Engineer: What is the target?

Analyst: A DUF2799 domain-containing protein from Vibrio, possibly just one domain of it. The site is a mostly helical face with loops at its edges.

Engineer: The target sequence is: MKHLLLSLTFFVLAGCASQNDLPKTNDASVWETYGKDQAAQGHIELTKEQLIEQKSDINNEAVQAYHQGYMVGQNQYCSQNPSALGRSGEYYRGICDDIDPYFRKRYLDSSSDHARGM

The starting minibinder, 79 residues long, is: DSELNNLFFELIMRYAQRVRAEIRRNGGKVSIRDVARRLEEIARNFIRKHGLNEYELYRLRNMIKSVLRYIRRALEDAQ

Computed backbone of the complex, before any changes:
Amino acid sequence: MKHLLLSLTFFVLAGCASQNDLPKTNDASVWETYGKDQAAQGHIELTKEQLIEQKSDINNEAVQAYHQGYMVGQNQYCSQNPSALGRSGEYYRGICDDIDPYFRKRYLDSSSDHARGM
Amino acid sequence: DSELNNLFFELIMRYAQRVRAEIRRNGGKVSIRDVARRLEEIARNFIRKHGLNEYELYRLRNMIKSVLRYIRRALEDAQ
């Protein structure tokens, strides 16, 4: 029981600033912007199933717009210098792993330098 | 970032939008193999026209991967 409560609390804390802001409309331009902003912040892409779980009346156009906007933001996020990201101390969620296999390695190599440079 | 990389991304995004529209019209009967071939043609023409450095070429390949993942996702969602 305590471990389940801690897991739920941890999950909510890890995603609450971003996940609680899902658009309430089916407006495609709103969803495209949301997807772009989520990716630019380094958040993992939600699947169609996950989107339906959080907004049961989401339509296919909104889902497609979300994924398109996410791709734009992902390109922006993954174009940054991974070594600079690691030195900054920012947490890397793995958003680039499937499109740039060297990003995580370069991020991890530089993240130990951050701990001592503070 | 490189202006050439930004220009290339704009180019393949316009193509991706046309493919998305085709997926909606055809219920997902768009060939991913044809999309990949078209992206490679767009890339080859762009590289031939512009002098790209090593980093710009690396980013260009990553952008193609990103668009292909998006199109594959859109095809799956249309089924």

How do they meet?

Analyst: Binder helices 1 and 3 lie against the target helix carrying His67, Gln68, Met71 and Asn75, and helix 3 also reaches target Ile99 and Asp100. Every structure and outcome here comes from prediction, with nothing measured at the bench.

Engineer: The starting design is our baseline, and the first round pairs R20W with S66D. Binder Arg20 hydrogen-bonds to target Gln68, and Ser66 rests against target Ile99. Does binding stay intact?

Analyst: No, it is predicted to suffer. The pose shifts, Trp20 lies against target Gln68 and Met71, and Asp66 only grazes Ile99. A charge beside that hydrophobic residue may be unwelcome, but either swap could be responsible.

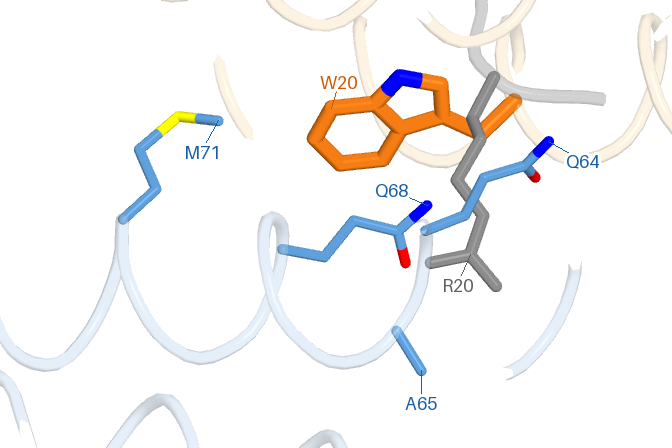
R20W near target Gln68 and Met71, with the old side chain gray, the new one orange and target residues blue. In every panel, a dashed line is a polar contact in that particular model; the text counts only contacts that most of the models share.

Engineer: In binder helix 3, Arg59 hydrogen-bonds to target Asn75 and touches Ser79. Is binding better after R59D, or not?

Analyst: Not. It's predicted to be far worse, with no reliable placement for the binder. Aspartate probably lacks the reach and hydrogen-bond donors that arginine offers here.

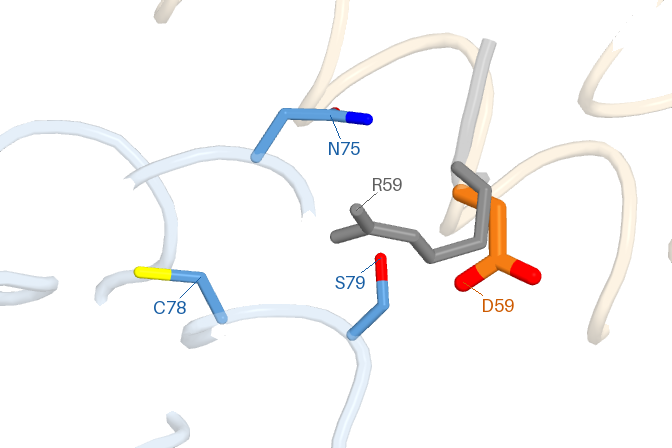
R59D with target Asn75 and Ser79.

Engineer: Binder Met63 touches target Asn75, while Arg73 salt-bridges to target Glu45 and leans on His67. Do M63Q and R73I help or hurt?

Analyst: They help greatly in the prediction, and both enter the baseline. Gln63 only brushes Asn75, Ile73 keeps the His67 contact, and binder Tyr58 gains target Tyr102. The salt bridge seems dispensable, though neither swap can be credited alone.

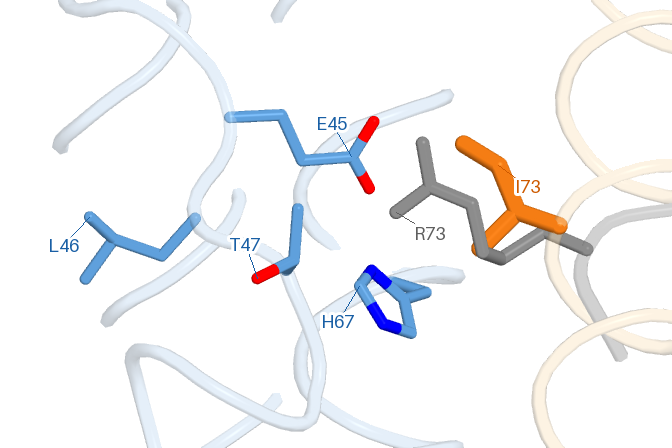
R73I with target Glu45 and His67.

Engineer: Binder Asn62 touches target Ile99 and hydrogen-bonds to Asp100; Tyr70 covers target His67, Gln68 and Met71. With N62F and Y70L, should we expect improvement?

Analyst: No, expect a steep decline. The binder moves, Phe62 trades Asp100 for target Asp98, and Leu70 misses His67. Losing either the polar contact or the broad ring could matter.

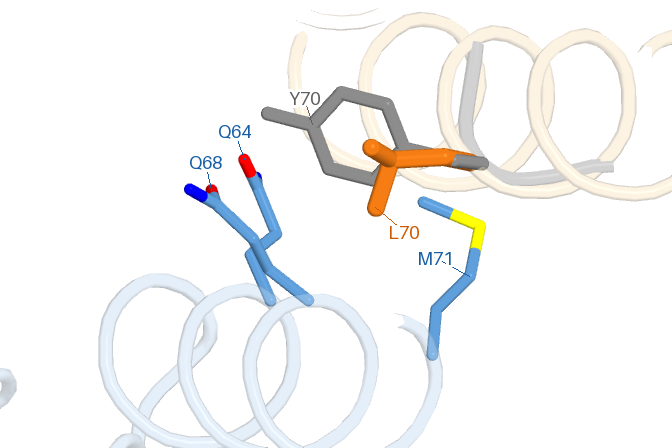
Y70L with target Gln68 and Met71, the old binder overlaid on the new pose.

Engineer: In binder helix 1, Phe9 sits against target Val72 and Asn75. Does F9H leave binding intact?

Analyst: No, predicted binding is badly impaired, and no trustworthy pose emerges. Histidine is smaller and more polar, probably a poor cover for the nonpolar valine.

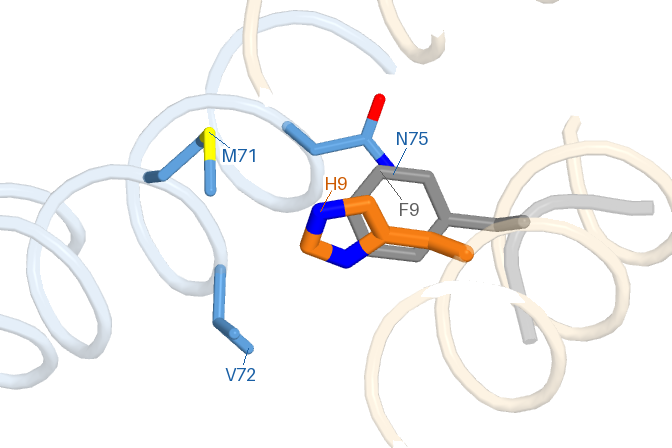
F9H with target Met71, Val72 and Asn75.

Engineer: Binder Tyr58 hydrogen-bonds to target Asp100 and lies against Tyr102. Is binding better after Y58I?

Analyst: No, the prediction is much worse. Ile58 touches only target Pro101. With neither ring nor hydroxyl, it apparently cannot hold this edge of the site.

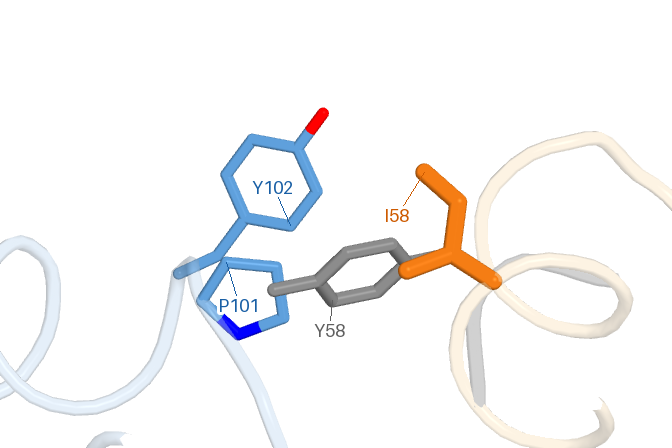
Y58I with target Pro101 and Tyr102, the old binder superposed on the new pose.

Engineer: Binder Val67 meets target Met71. Does V67W help or hurt?

Analyst: It hurts badly, by prediction. Trp67 reaches target Gln68 as well, but the pose shifts and binder Tyr58 loses target Asp100 and Tyr102. The large ring likely crowds the center.

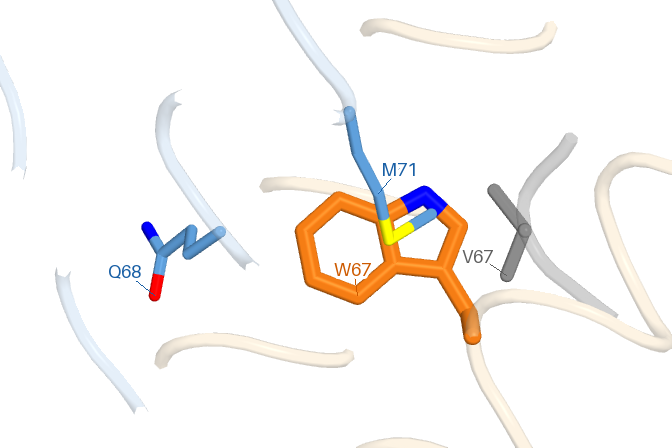
V67W with target Gln68 and Met71.

Engineer: Binder Ile73 rests on target His67. If we introduce I73Y, should the binder improve?

Analyst: No, expect a decline. Tyr73 adds target Glu45 and Thr47, while binder Asp77 loses a hydrogen bond to His67. That loss may outweigh the added contact in this baseline.

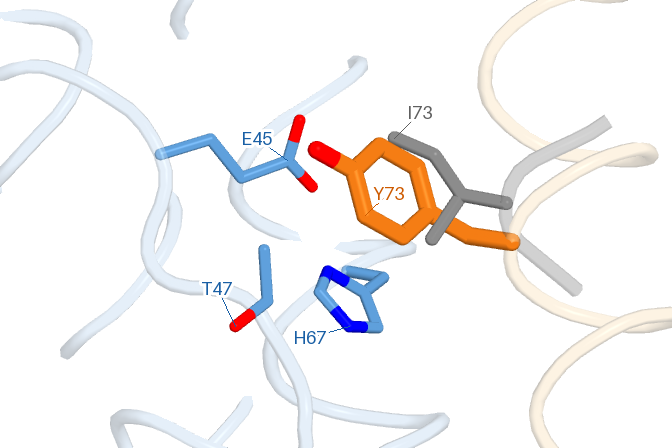
I73Y with target Glu45, Thr47 and His67.

Engineer: Binder Ala74, in helix 3, just grazes target Gln64. Does binding survive A74V?

Analyst: Yes, and it is predicted to improve, so Val74 joins the baseline. It makes no lasting target contact, and binder Arg20 switches its hydrogen bond from target Gln68 to Gln64. These contacts don't explain the gain.

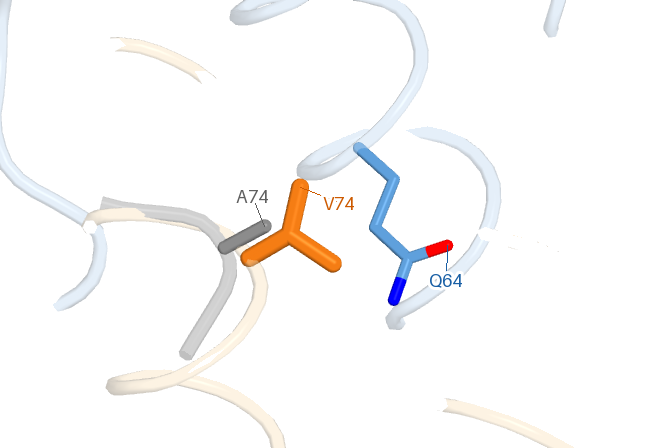
A74V with target Gln64.

Engineer: Binder Tyr70 still covers target His67, Gln68 and Met71, and Asp77 touches target Lys48. Is binding better after Y70L with D77Y, or not?

Analyst: Not. It's computed to be far worse. Leu70 keeps those neighbors and Tyr77 adds target Asn60 and Val63, but binder Tyr58 and Asn62 lose their hydrogen bonds to target Asp100. Both rounds containing Y70L fall sharply, which casts suspicion on it without isolating it.

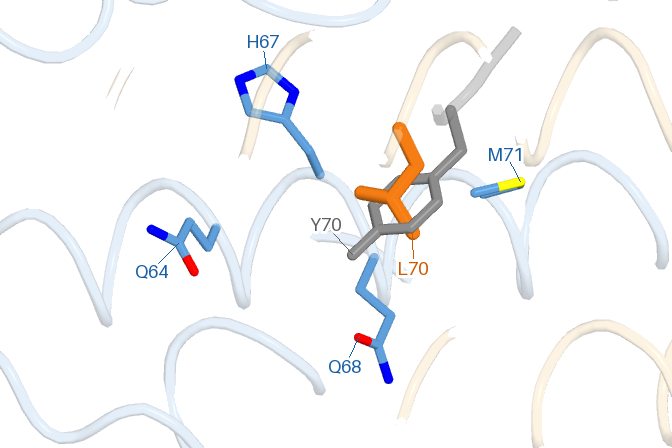
Y70L with target His67, Gln68 and Met71.

Engineer: Binder Arg24, in helix 1, has only glancing contact with target Gln64. Does R24K help or hurt?

Analyst: The prediction says it hurts. Lys24 forms a salt bridge with target Glu61, yet binder Tyr58 and Asn62 lose their hydrogen bonds to target Asp100. The new pairing may pull the binder out of register.

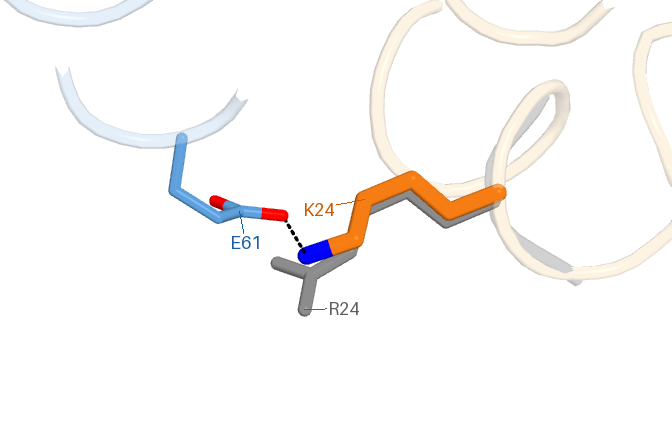
R24K with target Glu61, the old binder overlaid on the new pose.

Engineer: Take R24H with N62D. Binder Arg24 skims target Gln64, and Asn62 touches target Ile99 and hydrogen-bonds to Asp100. Should we expect improvement?

Analyst: No, expect no meaningful change, so the baseline stays. His24 has no steady partner. Asp62 keeps both neighbors despite the like charge of Asp100, perhaps because it preserves asparagine's shape.

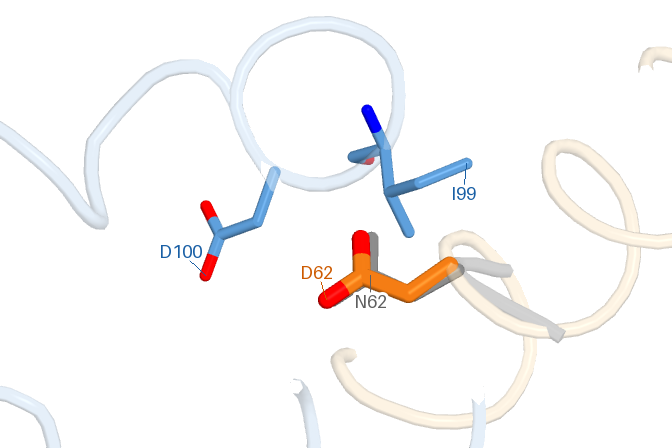
N62D with target Ile99 and Asp100.

Engineer: Binder Tyr58 engages target Asp100 and Tyr102, and Ile73 touches target His67. Do Y58K and I73K leave binding intact?

Analyst: No, they severely impair predicted binding. Lys58 salt-bridges to Asp100 but loses Tyr102, while Lys73 contacts target Glu45 and His67. Given Y58I, the missing ring is a plausible cause, though Lys73 may contribute.

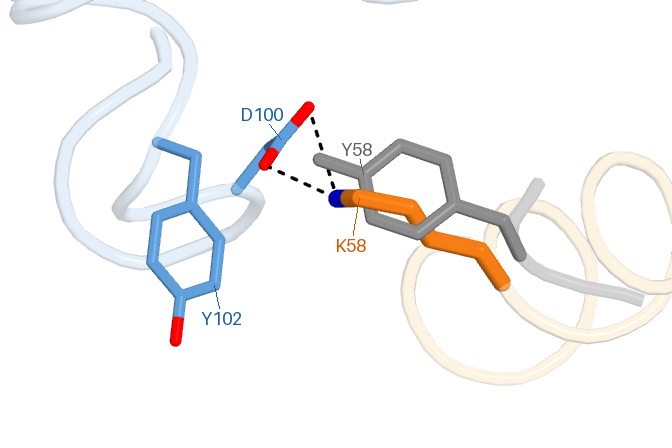
Y58K with target Asp100 and Tyr102.

Engineer: Binder Ser66 hydrogen-bonds to target Gln74 and touches Ile99; Asp77 lies against target Lys48. Is binding better after S66I and D77L?

Analyst: Better, yes, as modelled, and both are carried forward. Ile66 nestles among target Met71, Gln74, Asn75 and Ile99, while Leu77 spans Lys48 and Val63. Each plausibly buries more nonpolar surface, but their shares can't be separated.

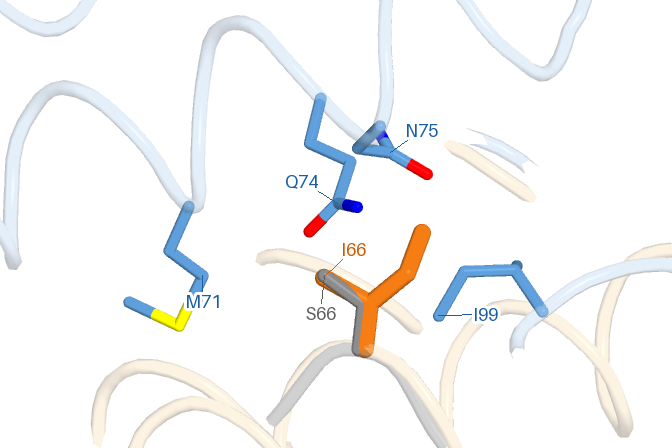
S66I with target Met71, Gln74, Asn75 and Ile99.

Engineer: Binder Gln17, in helix 1, brushes target Gln68, and Ile73 meets target His67. Does Q17H with I73Y help or hurt?

Analyst: Neither, in the prediction, so both are left out. His17 settles against Gln68 and Tyr73 adds target Glu45. The earlier I73Y penalty isn't apparent, but the baseline differs and His17 could mask it.

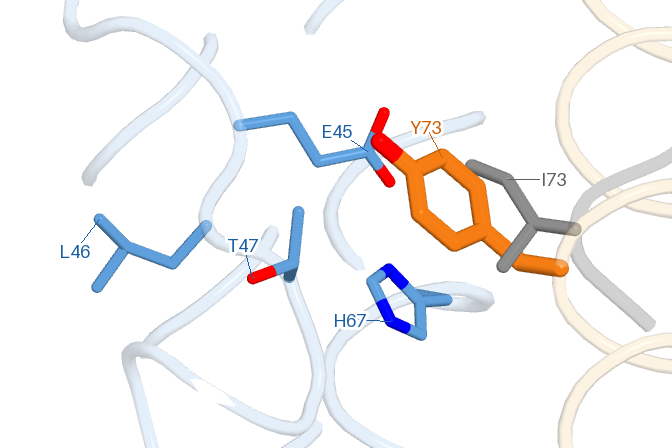
I73Y with target Glu45 and His67.

Engineer: Binder Asn62 touches target Ile99 and Asp100, and Arg69 now salt-bridges to target Glu45. Would N62K with R69Y be expected to improve things?

Analyst: No, expect a large decline. Lys62 pairs with Asp100, and Tyr69 gives up the salt bridge to lie against target Asp98 and Ile99. Binder Tyr58 no longer rests on target Asp100 and Tyr102. Either loss could account for it.

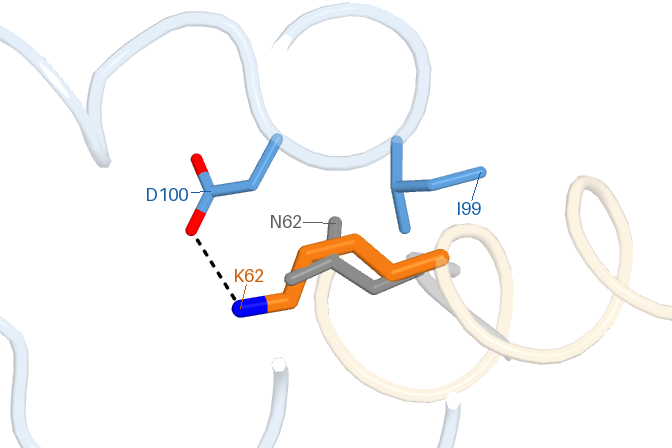
N62K with target Ile99 and Asp100.

Engineer: Binder Phe9 now covers target Met71, Val72 and Asn75, and Leu77 touches target Lys48 and Val63. Do F9L and L77V leave binding intact?

Analyst: No, predicted binding weakens. Leu9 retains only Asn75, and Val77 only Val63. Both smaller side chains cover less of the target, so either may be costly.

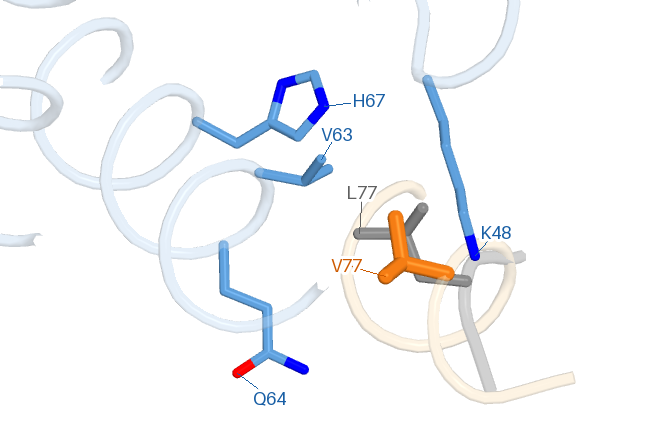
L77V with target Lys48 and Val63.

Engineer: Binder Arg20 is hydrogen-bonded to target Gln68 again, and Ile73 rests on target His67. Is binding better after R20T with I73Y, or not?

Analyst: Not better; the prediction is unchanged, and the baseline stays. Thr20 only skims target Gln64, while Tyr73 reaches Glu45 and His67. The Arg20 hydrogen bond looks expendable, at least in this combination.

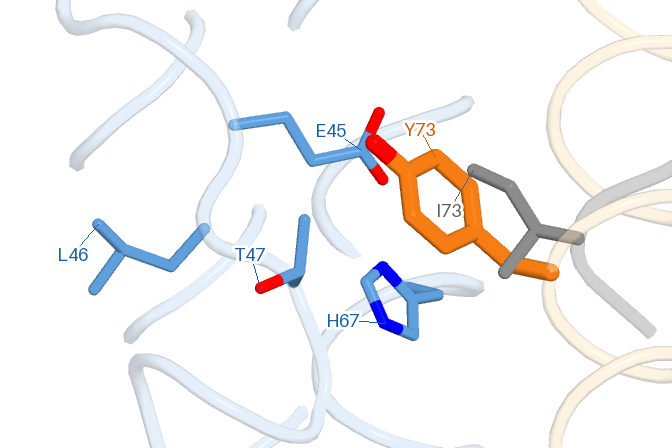
I73Y with target Glu45 and His67.

Engineer: Binder Val67 now makes only faint contact with target Met71. Does V67A help or hurt?

Analyst: Neither, by prediction, so valine stays. Ala67 makes similarly faint contact. Taken with V67W, this suggests the position mainly needs to stay small.

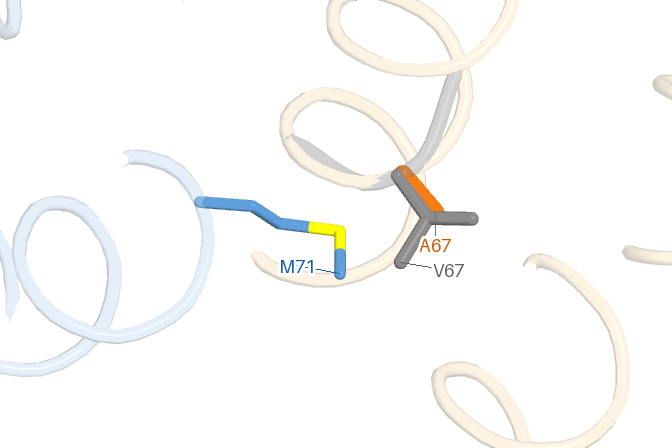
V67A with target Met71.

Engineer: Which design comes out best?

Analyst: The one carrying M63Q, S66I, R73I, A74V and D77L. Its modelled interface is confident, and it is predicted to bind far better than the starting design.

Its sequence is: DSELNNLFFELIMRYAQRVRAEIRRNGGKVSIRDVARRLEEIARNFIRKHGLNEYELYRLRNQIKIVLRYIRIVLELAQ

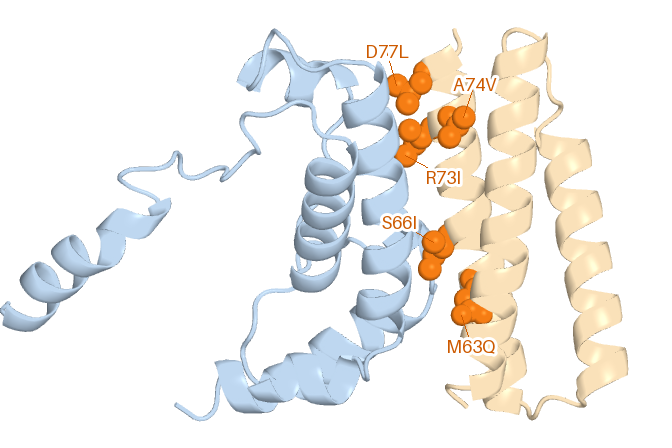
The final complex, target pale blue and binder pale orange, with side chains that differ from the start as orange spheres.

Engineer: So what does this target want from a binder?

Analyst: The predictions favor aromatic cover at the center and at one edge: binder Phe9 over target Met71, Val72 and Asn75, Tyr58 against target Asp100 and Tyr102, and probably Tyr70 across target His67, Gln68 and Met71. They also favor aliphatic side chains along helix 3, with Ile66 between target Met71 and Ile99, Ile73 on His67, and Leu77 by Lys48 and Val63, although each arrives alongside another swap. Binder Gln63 ends up hydrogen-bonding to target Asn75, and Val74 helps for unclear reasons.

On the binder, keep Arg59, a compact polar residue at 62 and a small one at 67, and preferably Arg69 facing target Glu45. Avoid aspartate at 59, bulk at 67 and giving up the aromatic anchors. Don't assume an added salt bridge pays: the designs with lysine at binder position 24, 58 or 62 each form one, and all are predicted to bind worse.